Interviewer: Which surface of the target does the binder cover?

Designer: The target is a Flavobacteriaceae FeS assembly SUF system protein. Our nanobody covers a helix around E7, the stretch from Y27 to K36, and a patch from P85 to L91. All structures and binding outcomes here are computed, not measured.

Interviewer: The target sequence is: MENLEKENQIIDQLKMVYDPEIPVNVYDLGLIYDCKILAEDRVEILMTLTSPSCAMAGMIVDEVRERVSELDFIKKTTVELTWDPPWDKILMSDEALLLLGFM

The starting nanobody is: QVQLVETGGGLVQPGGSLRLSCTASGFTSTPFLMTWYRQAPGKQRELVAVIFTIDNSTNYTDSVRGRFTISRDNTKNMVYLQMNSLKPEDTAVYYCNVPGSGSWGQGTQVTVSS

Co-folded model of the target and the binder:
Amino acid sequence: MENLEKENQIIDQLKMVYDPEIPVNVYDLGLIYDCKILAEDRVEILMTLTSPSCAMAGMIVDEVRERVSELDFIKKTTVELTWDPPWDKILMSDEALLLLGFM
Amino acid sequence: QVQLVETGGGLVQPGGSLRLSCTASGFTSTPFLMTWYRQAPGKQRELVAVIFTIDNSTNYTDSVRGRFTISRDNTKNMVYLQMNSLKPEDTAVYYCNVPGSGSWGQGTQVTVSS
């Protein structure tokens, strides 16, 4: 299975995880900064949140890890948070921008 | 270590065009997204444009939409910013960035003189 196909499957799982305050999934919100597919079926995800003071940060990170780990080709998922660079609305997909009324 | 080198800046008249280039090296895997930021004197660095490497979809801040185009060359780890219809308010140091890399380059100065 090529990395592009694996990346697409990971994205499908990320689209199932929603921000608790904004009715958009974490991928379409532009919260996913990096996704590395590593040796020994490991995946590392670097992500941000729309606000660094989000009380639900741990729950979102846990859900991302769990959903991505559901893929059969993955043995371990690591998720890290960063706010550098801070999130910006232009990181949202066109679908998210349309849904939220920015387009 | 990830290295980012911006080139292509310069002095240009209003209405002119410039093409910025960024060479990105030292990556162990294909970056997930690539961006251009700018910083004008006395202001915070602002995100200008983003390109997503999976499908080459793009987005822009409102002040540059329709005038700037981000693109990349997958085979060379290059990212570009085509800047048309330049205005004095576009004067800034422009930086490319790969979020998560921990690296910023020196940037390239763009000056649009009225």

Numbering runs sequentially along each chain. Mutated positions are the binder's, the residues they touch are the target's, and the parent is the best design so far.

The first step changes L to K at position 33 in CDR1 and V to T at 50 in CDR2. L33 grazes target I32 and Y33, and V50 rests on L91. Does this reduce predicted affinity?

Designer: Yes, sharply. K33 and T50 hydrogen-bond to the backbone of target I32 and I90, respectively, but polar groups beside L91 may cost more in shed water than they repay.

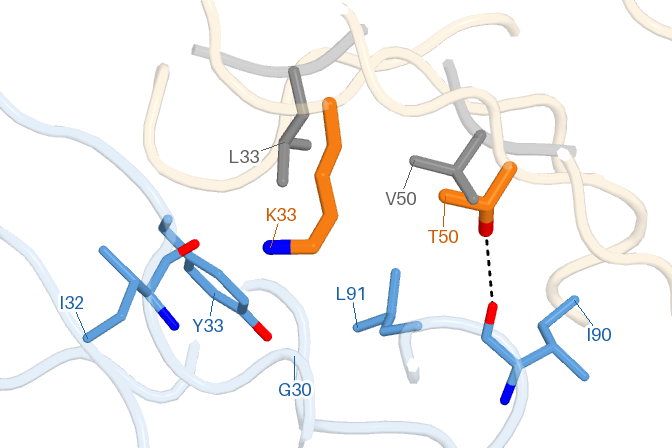
Positions 33 and 50 mutated near target I32, I90 and L91, with old side chains gray, new ones orange and target residues blue. Each close-up shows one of several predicted models, with close polar atoms joined by dashes; the discussion ignores those that don't recur across predictions.

Interviewer: Next come S to V at position 29, L to N at 33, I to P at 54 and G to N at 100. I54 lies against L4 and E7; the others make glancing contacts. Is this a weaker or stronger partner?

Designer: Much weaker, by prediction. N100 makes a backbone hydrogen bond to D34, but the other three find no steady contact. The binder shifts and its F32 loses several neighbours, which probably contributes.

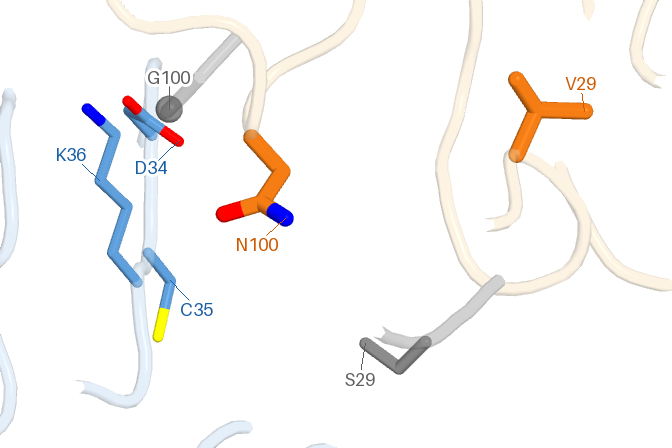
G to N at 100 and S to V at 29 near target D34 and K36, with the old binder overlaid on the new pose.

Interviewer: Take F to G at position 32 and N to V at 59. F32 spans E7, Y27 and target residues 32 to 35; N59 hydrogen-bonds to the I90 backbone. Does the interaction weaken?

Designer: Yes, greatly, in the model. V59 touches I90 and L91, but the pose moves and binder P99 loses its contacts. Glycine probably leaves the ring's space empty.

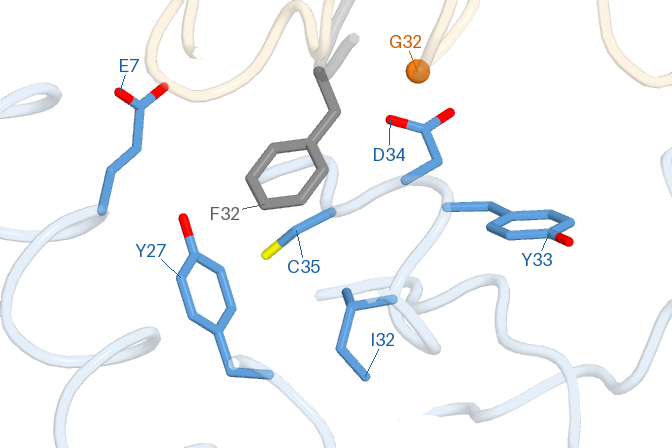
F to G at 32, beside target Y27, I32 and C35.

Interviewer: How do F to I at position 32 and F to Y at 52, where the ring rests on L91, alter recognition?

Designer: Predicted recognition is about unchanged, so the parent stays. Isoleucine covers just target I32 and D34, while Y52 hydrogen-bonds to the L91 backbone and touches S93. Loss and gain may cancel.

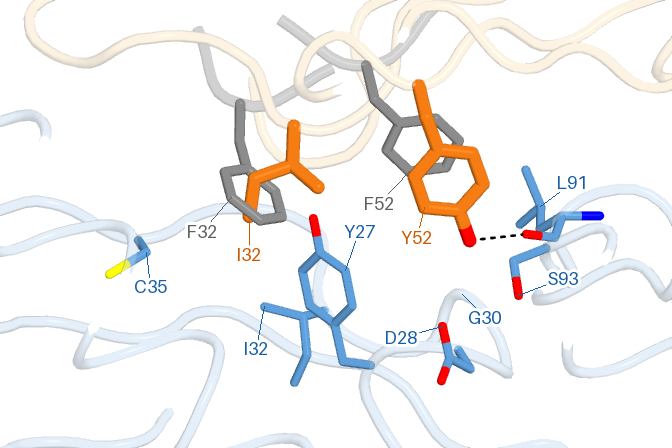
F to I at 32 and F to Y at 52, near target I32, L91 and S93.

Interviewer: Now F to E at position 32, N to L at 59 and P to R at 99, in CDR3. P99 sits on target Y33 and P85. Does affinity drop?

Designer: Yes, a steep drop is predicted, and no reliable binding arrangement emerges. Charges replacing two nonpolar contacts are a plausible cause.

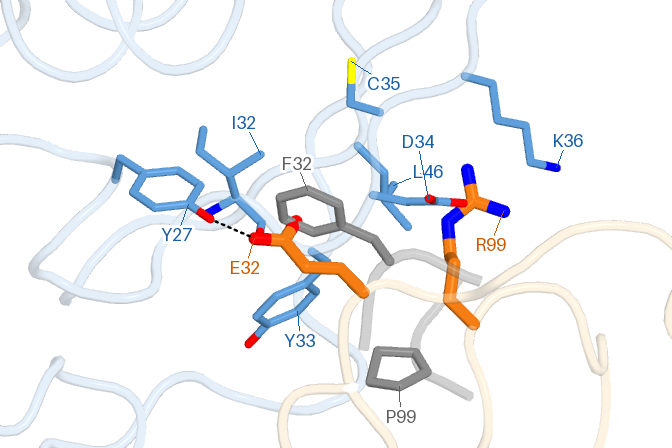
F to E at 32 and P to R at 99, with target Y27, Y33 and D34.

Interviewer: Consider F to M at position 52, I to S at 54 and N to W at 59, which touch L91, the E7 helix and I90, respectively. Weaker or stronger?

Designer: Far weaker, it appears. The model cannot place the binder confidently, so no particular contact can be blamed.

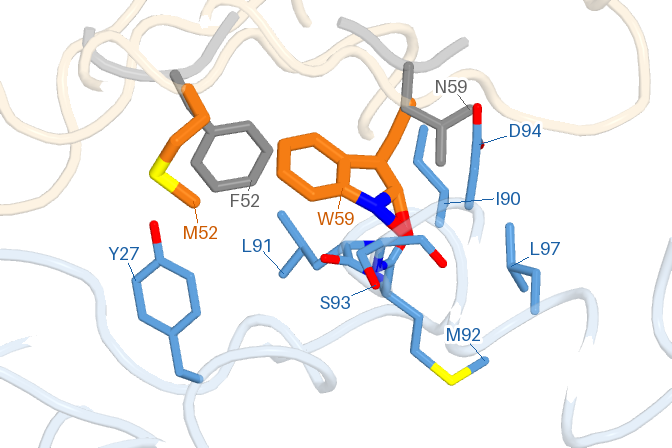
N to W at 59 and F to M at 52, with target I90 and L91.

Interviewer: Do S to Q at position 29, which brushes K36, and I to R at 54, against L4 and E7, weaken the interaction?

Designer: No, it is predicted to tighten, and this becomes the parent. Q29 lies along K36 and hydrogen-bonds to the I37 backbone, while R54 forms a salt bridge with E7. Both long polar side chains seem suited to these polar neighbours, and either could be responsible.

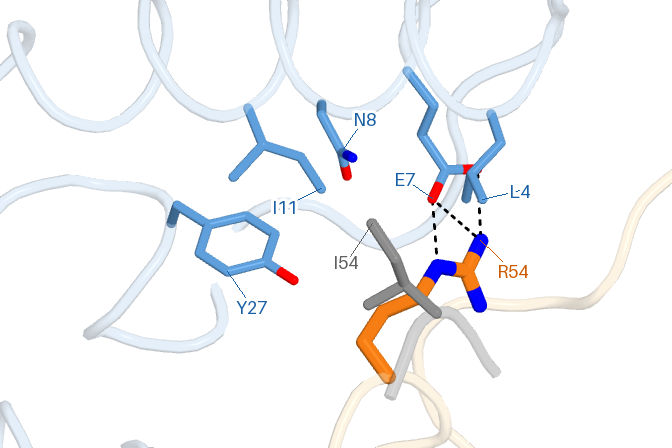
I to R at 54, near target E7, N8 and I11.

Interviewer: Then F to S at position 52, N to W at 59 and P to M at 99, whose contacts are L91, I90, and Y33 with P85. How does recognition change?

Designer: It worsens greatly in the model. W59 reaches M92 and M99 reaches L91, but S52 holds nothing steadily. Losing that ring may outweigh the additions.

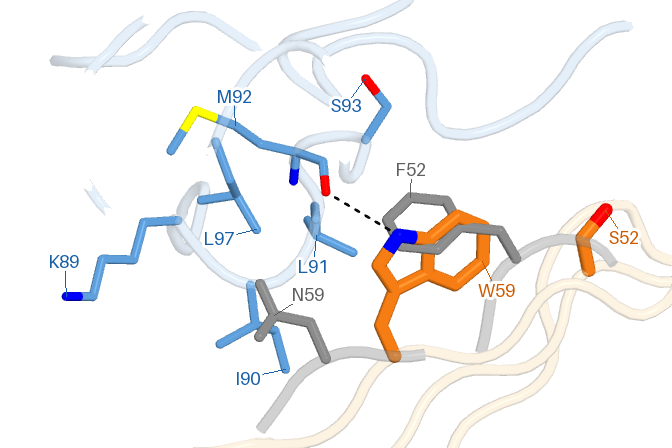
N to W at 59 and F to S at 52, near target I90, L91 and M92.

Interviewer: This step has T to I at position 28, Q to S at 29, F to I at 32 and F to Y at 52. T28 has no steady partner, Q29 holds K36 and I37, F32 lies among E7, I11 and Y27, and F52 touches L91. Is affinity reduced?

Designer: No, predicted affinity rises, and all four are carried forward. Y52 hydrogen-bonds to the backbone at Y27, G30, L91 and S93, apparently tying two target segments together. S29 bonds to D34, binder I32 makes a smaller contact, and I28 remains free. The mutations at 32 and 52 were neutral together earlier, so context seems to matter.

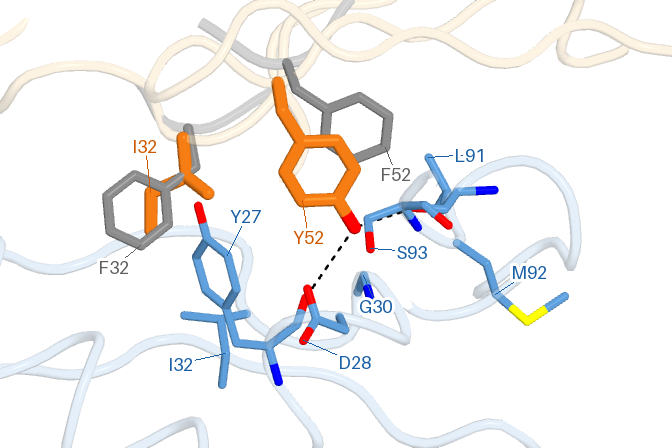
F to Y at 52 and F to I at 32, among target Y27, G30, L91 and S93.

Interviewer: Next are L to T at position 33, T to V at 35, S to A at 57 and P to L at 99. L33 and T35 skim L91, S57 meets D94, and P99 covers Y33 and P85. Weaker or stronger?

Designer: Weaker, the prediction says. L99 adds L91, but T33 only grazes it, and V35 and A57 lose touch. Binder Y52 also loses its bonds to Y27 and G30, which may explain the decline.

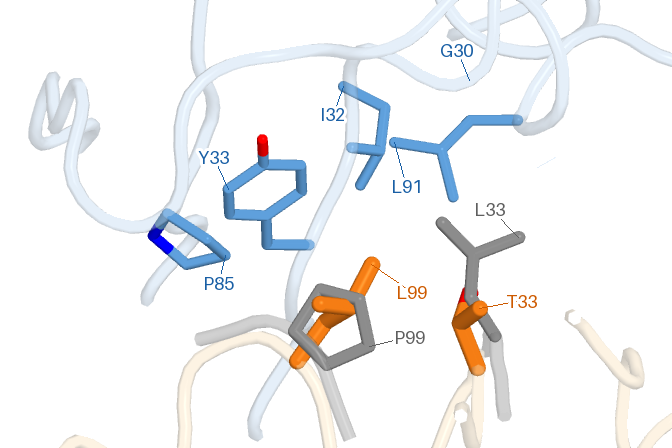
P to L at 99 and L to T at 33, near target Y33, P85 and L91.

Interviewer: Suppose P to L at position 99 comes with L to I at 33 and N to G at 56, which has no steady contact. Does the interaction weaken?

Designer: No, the modelled interaction tightens, giving a new parent. Binder I33 and L99 both press on L91, plausibly burying it better, while G56 stays free. In CDR1, I28 gains L38, and S29 and T30 gain hydrogen bonds to I37 and E7. Since L99 appears in both steps, the accompanying mutations seem decisive.

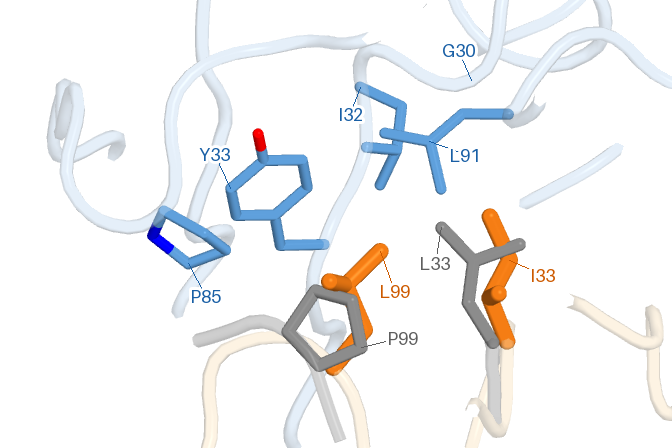
P to L at 99 and L to I at 33, near target Y33, P85 and L91.

Interviewer: How do I to D at position 28 and R to E at 54 alter recognition? I28 lies on K36 and L38; R54 now bonds to N8 and touches I11.

Designer: Predicted recognition is far worse, despite salt bridges from D28 to K36 and E54 to K15. The L38, N8 and I11 contacts go, as do those CDR1 bonds to I37 and E7. Exposed salt bridges are probably poor compensation.

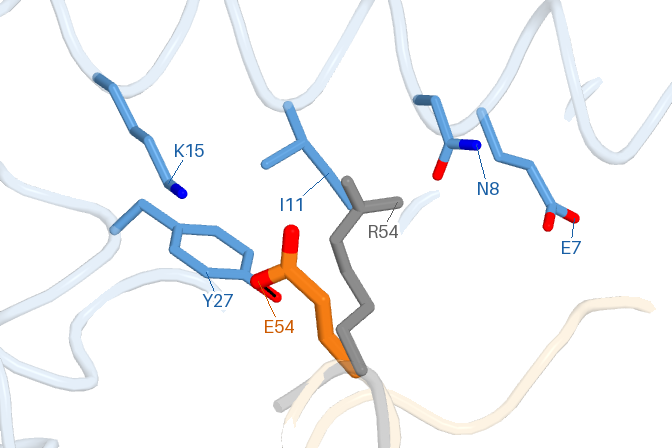
R to E at 54, near target N8, K15 and Y27.

Interviewer: Now S to D at position 29, I to M at 32, N to D at 59 and L to F at 99. The old residues touch, in order, I37, the Y27 region, I90, and the patch around L91. Does affinity fall?

Designer: Yes, it is expected to. F99 keeps the same partners, but D29 loses its bond and M32 leaves Y27 for D34 and C35. D59 sits near target D94, where like charges probably repel.

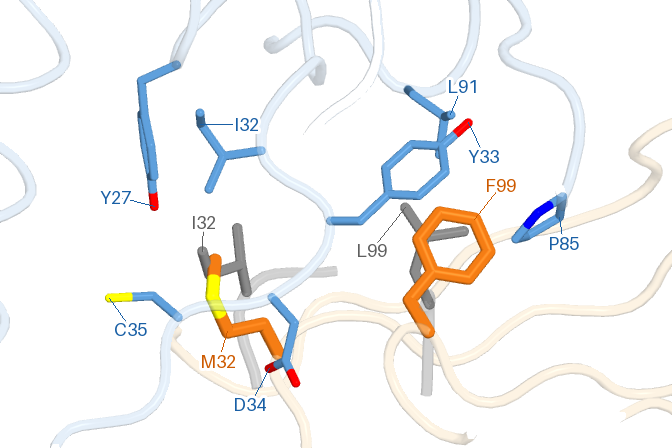
I to M at 32 and L to F at 99, near target D34, C35 and L91.

Interviewer: Take T to Y at position 30, Y to L at 52, R to L at 54 and L to T at 99. These hold E7, four backbone sites, N8 and the L91 patch, respectively. Weaker or stronger?

Designer: Much weaker, it appears, with no trustworthy pose. Removing several hydrogen-bonding side chains at once is a likely cause.

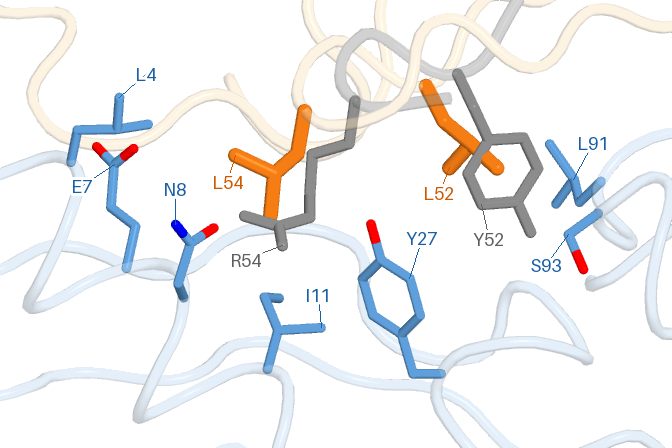
Y to L at 52 and R to L at 54, with target N8, Y27 and L91.

Interviewer: Do I to P at position 32 and S to Y at 57 weaken the interaction? The isoleucine touches target Y27, I32 and D34; the serine bonds to D94's backbone and side chain.

Designer: Yes, in the prediction. Y57 keeps a bond to D94 and adds M92, but P32 retains only D34. Binder I28 and S29 lose their hold, perhaps because proline reshapes CDR1.

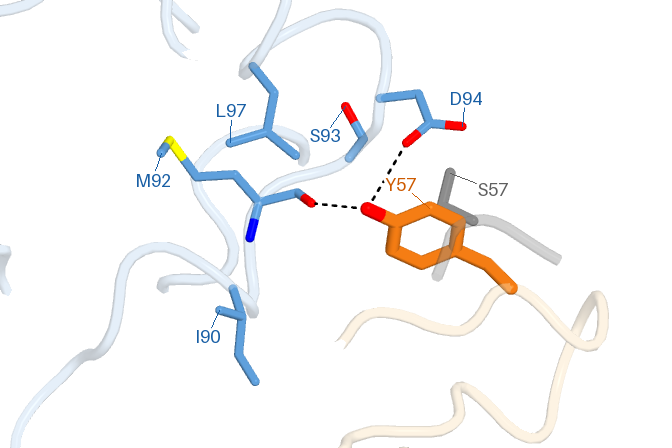
S to Y at 57, near target M92, S93 and D94.

Interviewer: What about S to A at position 29, giving up the I37 bond, and L to S at 99, against Y33, P85 and L91? How does recognition change?

Designer: Modelled recognition worsens severely. A29 touches K36, but S99 makes only faint contacts, and binder I28 and T30 lose interactions. Serine seems too small and polar for that patch.

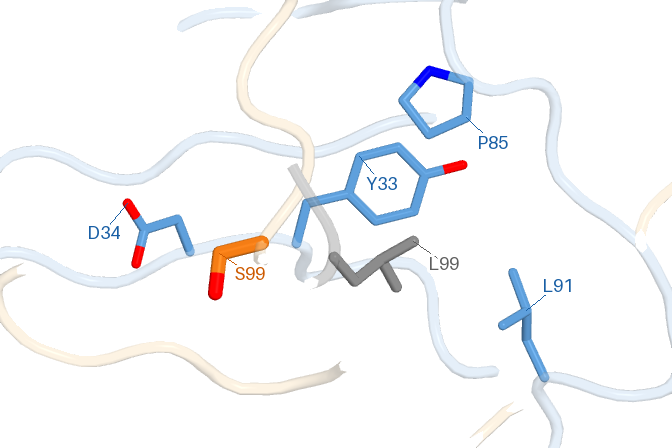
L to S at 99, near target Y33, P85 and L91.

Interviewer: Then I to T at position 28, T to S at 30, Y to F at 52 and R to I at 54, which engage L38, E7, the four backbone sites and N8. Is affinity reduced?

Designer: Yes, by a large predicted margin. S30 still bonds to E7, but T28 and I54 make only glancing contact. F52 keeps just L91, suggesting the tyrosine hydroxyl matters, although it is not tested alone.

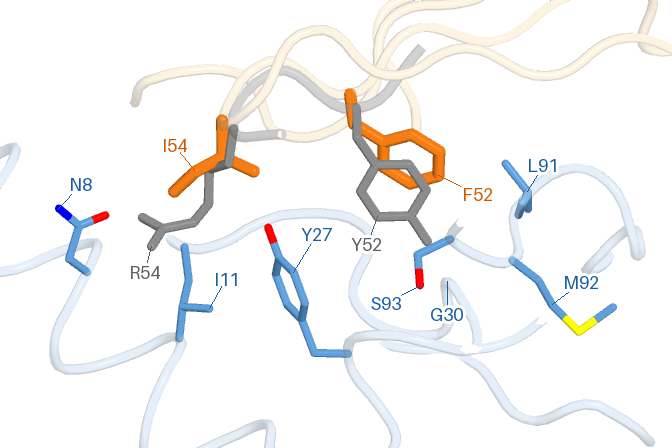
Y to F at 52 and R to I at 54, near target I11, Y27 and L91.

Interviewer: With I to F at position 32, beside Y27 and D34, and R to M at 54, beside N8 and I11, is the partner weaker or stronger?

Designer: Weaker, it appears. F32 touches more of the target and M54 lies on L4, E7 and I11. However, the N8 bond disappears and binder I28 and S29 let go, so the added bulk may displace CDR1.

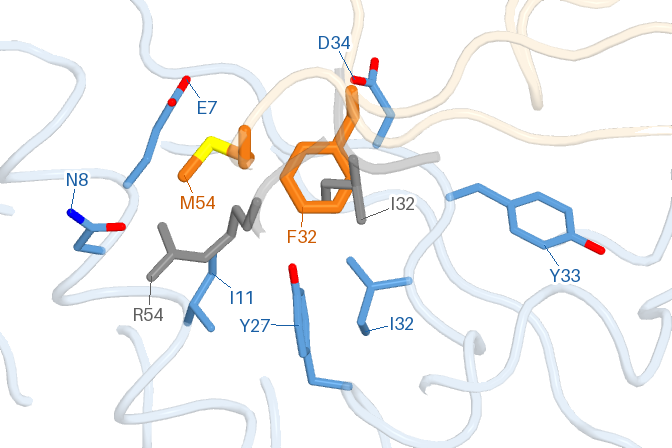
I to F at 32 and R to M at 54, near target E7, I11 and Y27.

Interviewer: Which design comes out best?

Designer: The parent that gained I33, G56 and L99. It has a confidently modelled interface and is predicted to bind far better than the start.

Its sequence is: QVQLVETGGGLVQPGGSLRLSCTASGFISTPIIMTWYRQAPGKQRELVAVIYTRDGSTNYTDSVRGRFTISRDNTKNMVYLQMNSLKPEDTAVYYCNVLGSGSWGQGTQVTVSS

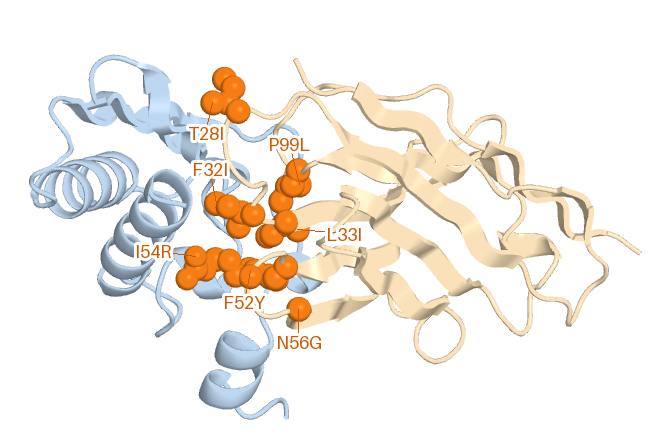
The final complex, target pale blue and binder pale orange, with side chains that differ from the start as orange spheres.

Interviewer: So what does this target want from a binder?

Designer: The predictions favor nonpolar side chains around target L91, supplied by binder I33, L47, V50 and L99. They favor tyrosine at 52, bonding to the backbone of two segments, and arginine at 54 against the N8 helix. In CDR1, isoleucines at 28 and 32 cover L38 and Y27, while small polar S29 and T30 bond to I37 and E7. Binder S57 and N59 hold D94 and I90.

The mutations came in groups, so individual preferences are inferences. Still, the predictions argue against charged or small polar residues at 33 and 99, losing the ring at 52, an acid at 59 near D94, and trading CDR1's fit for extra bulk or salt bridges.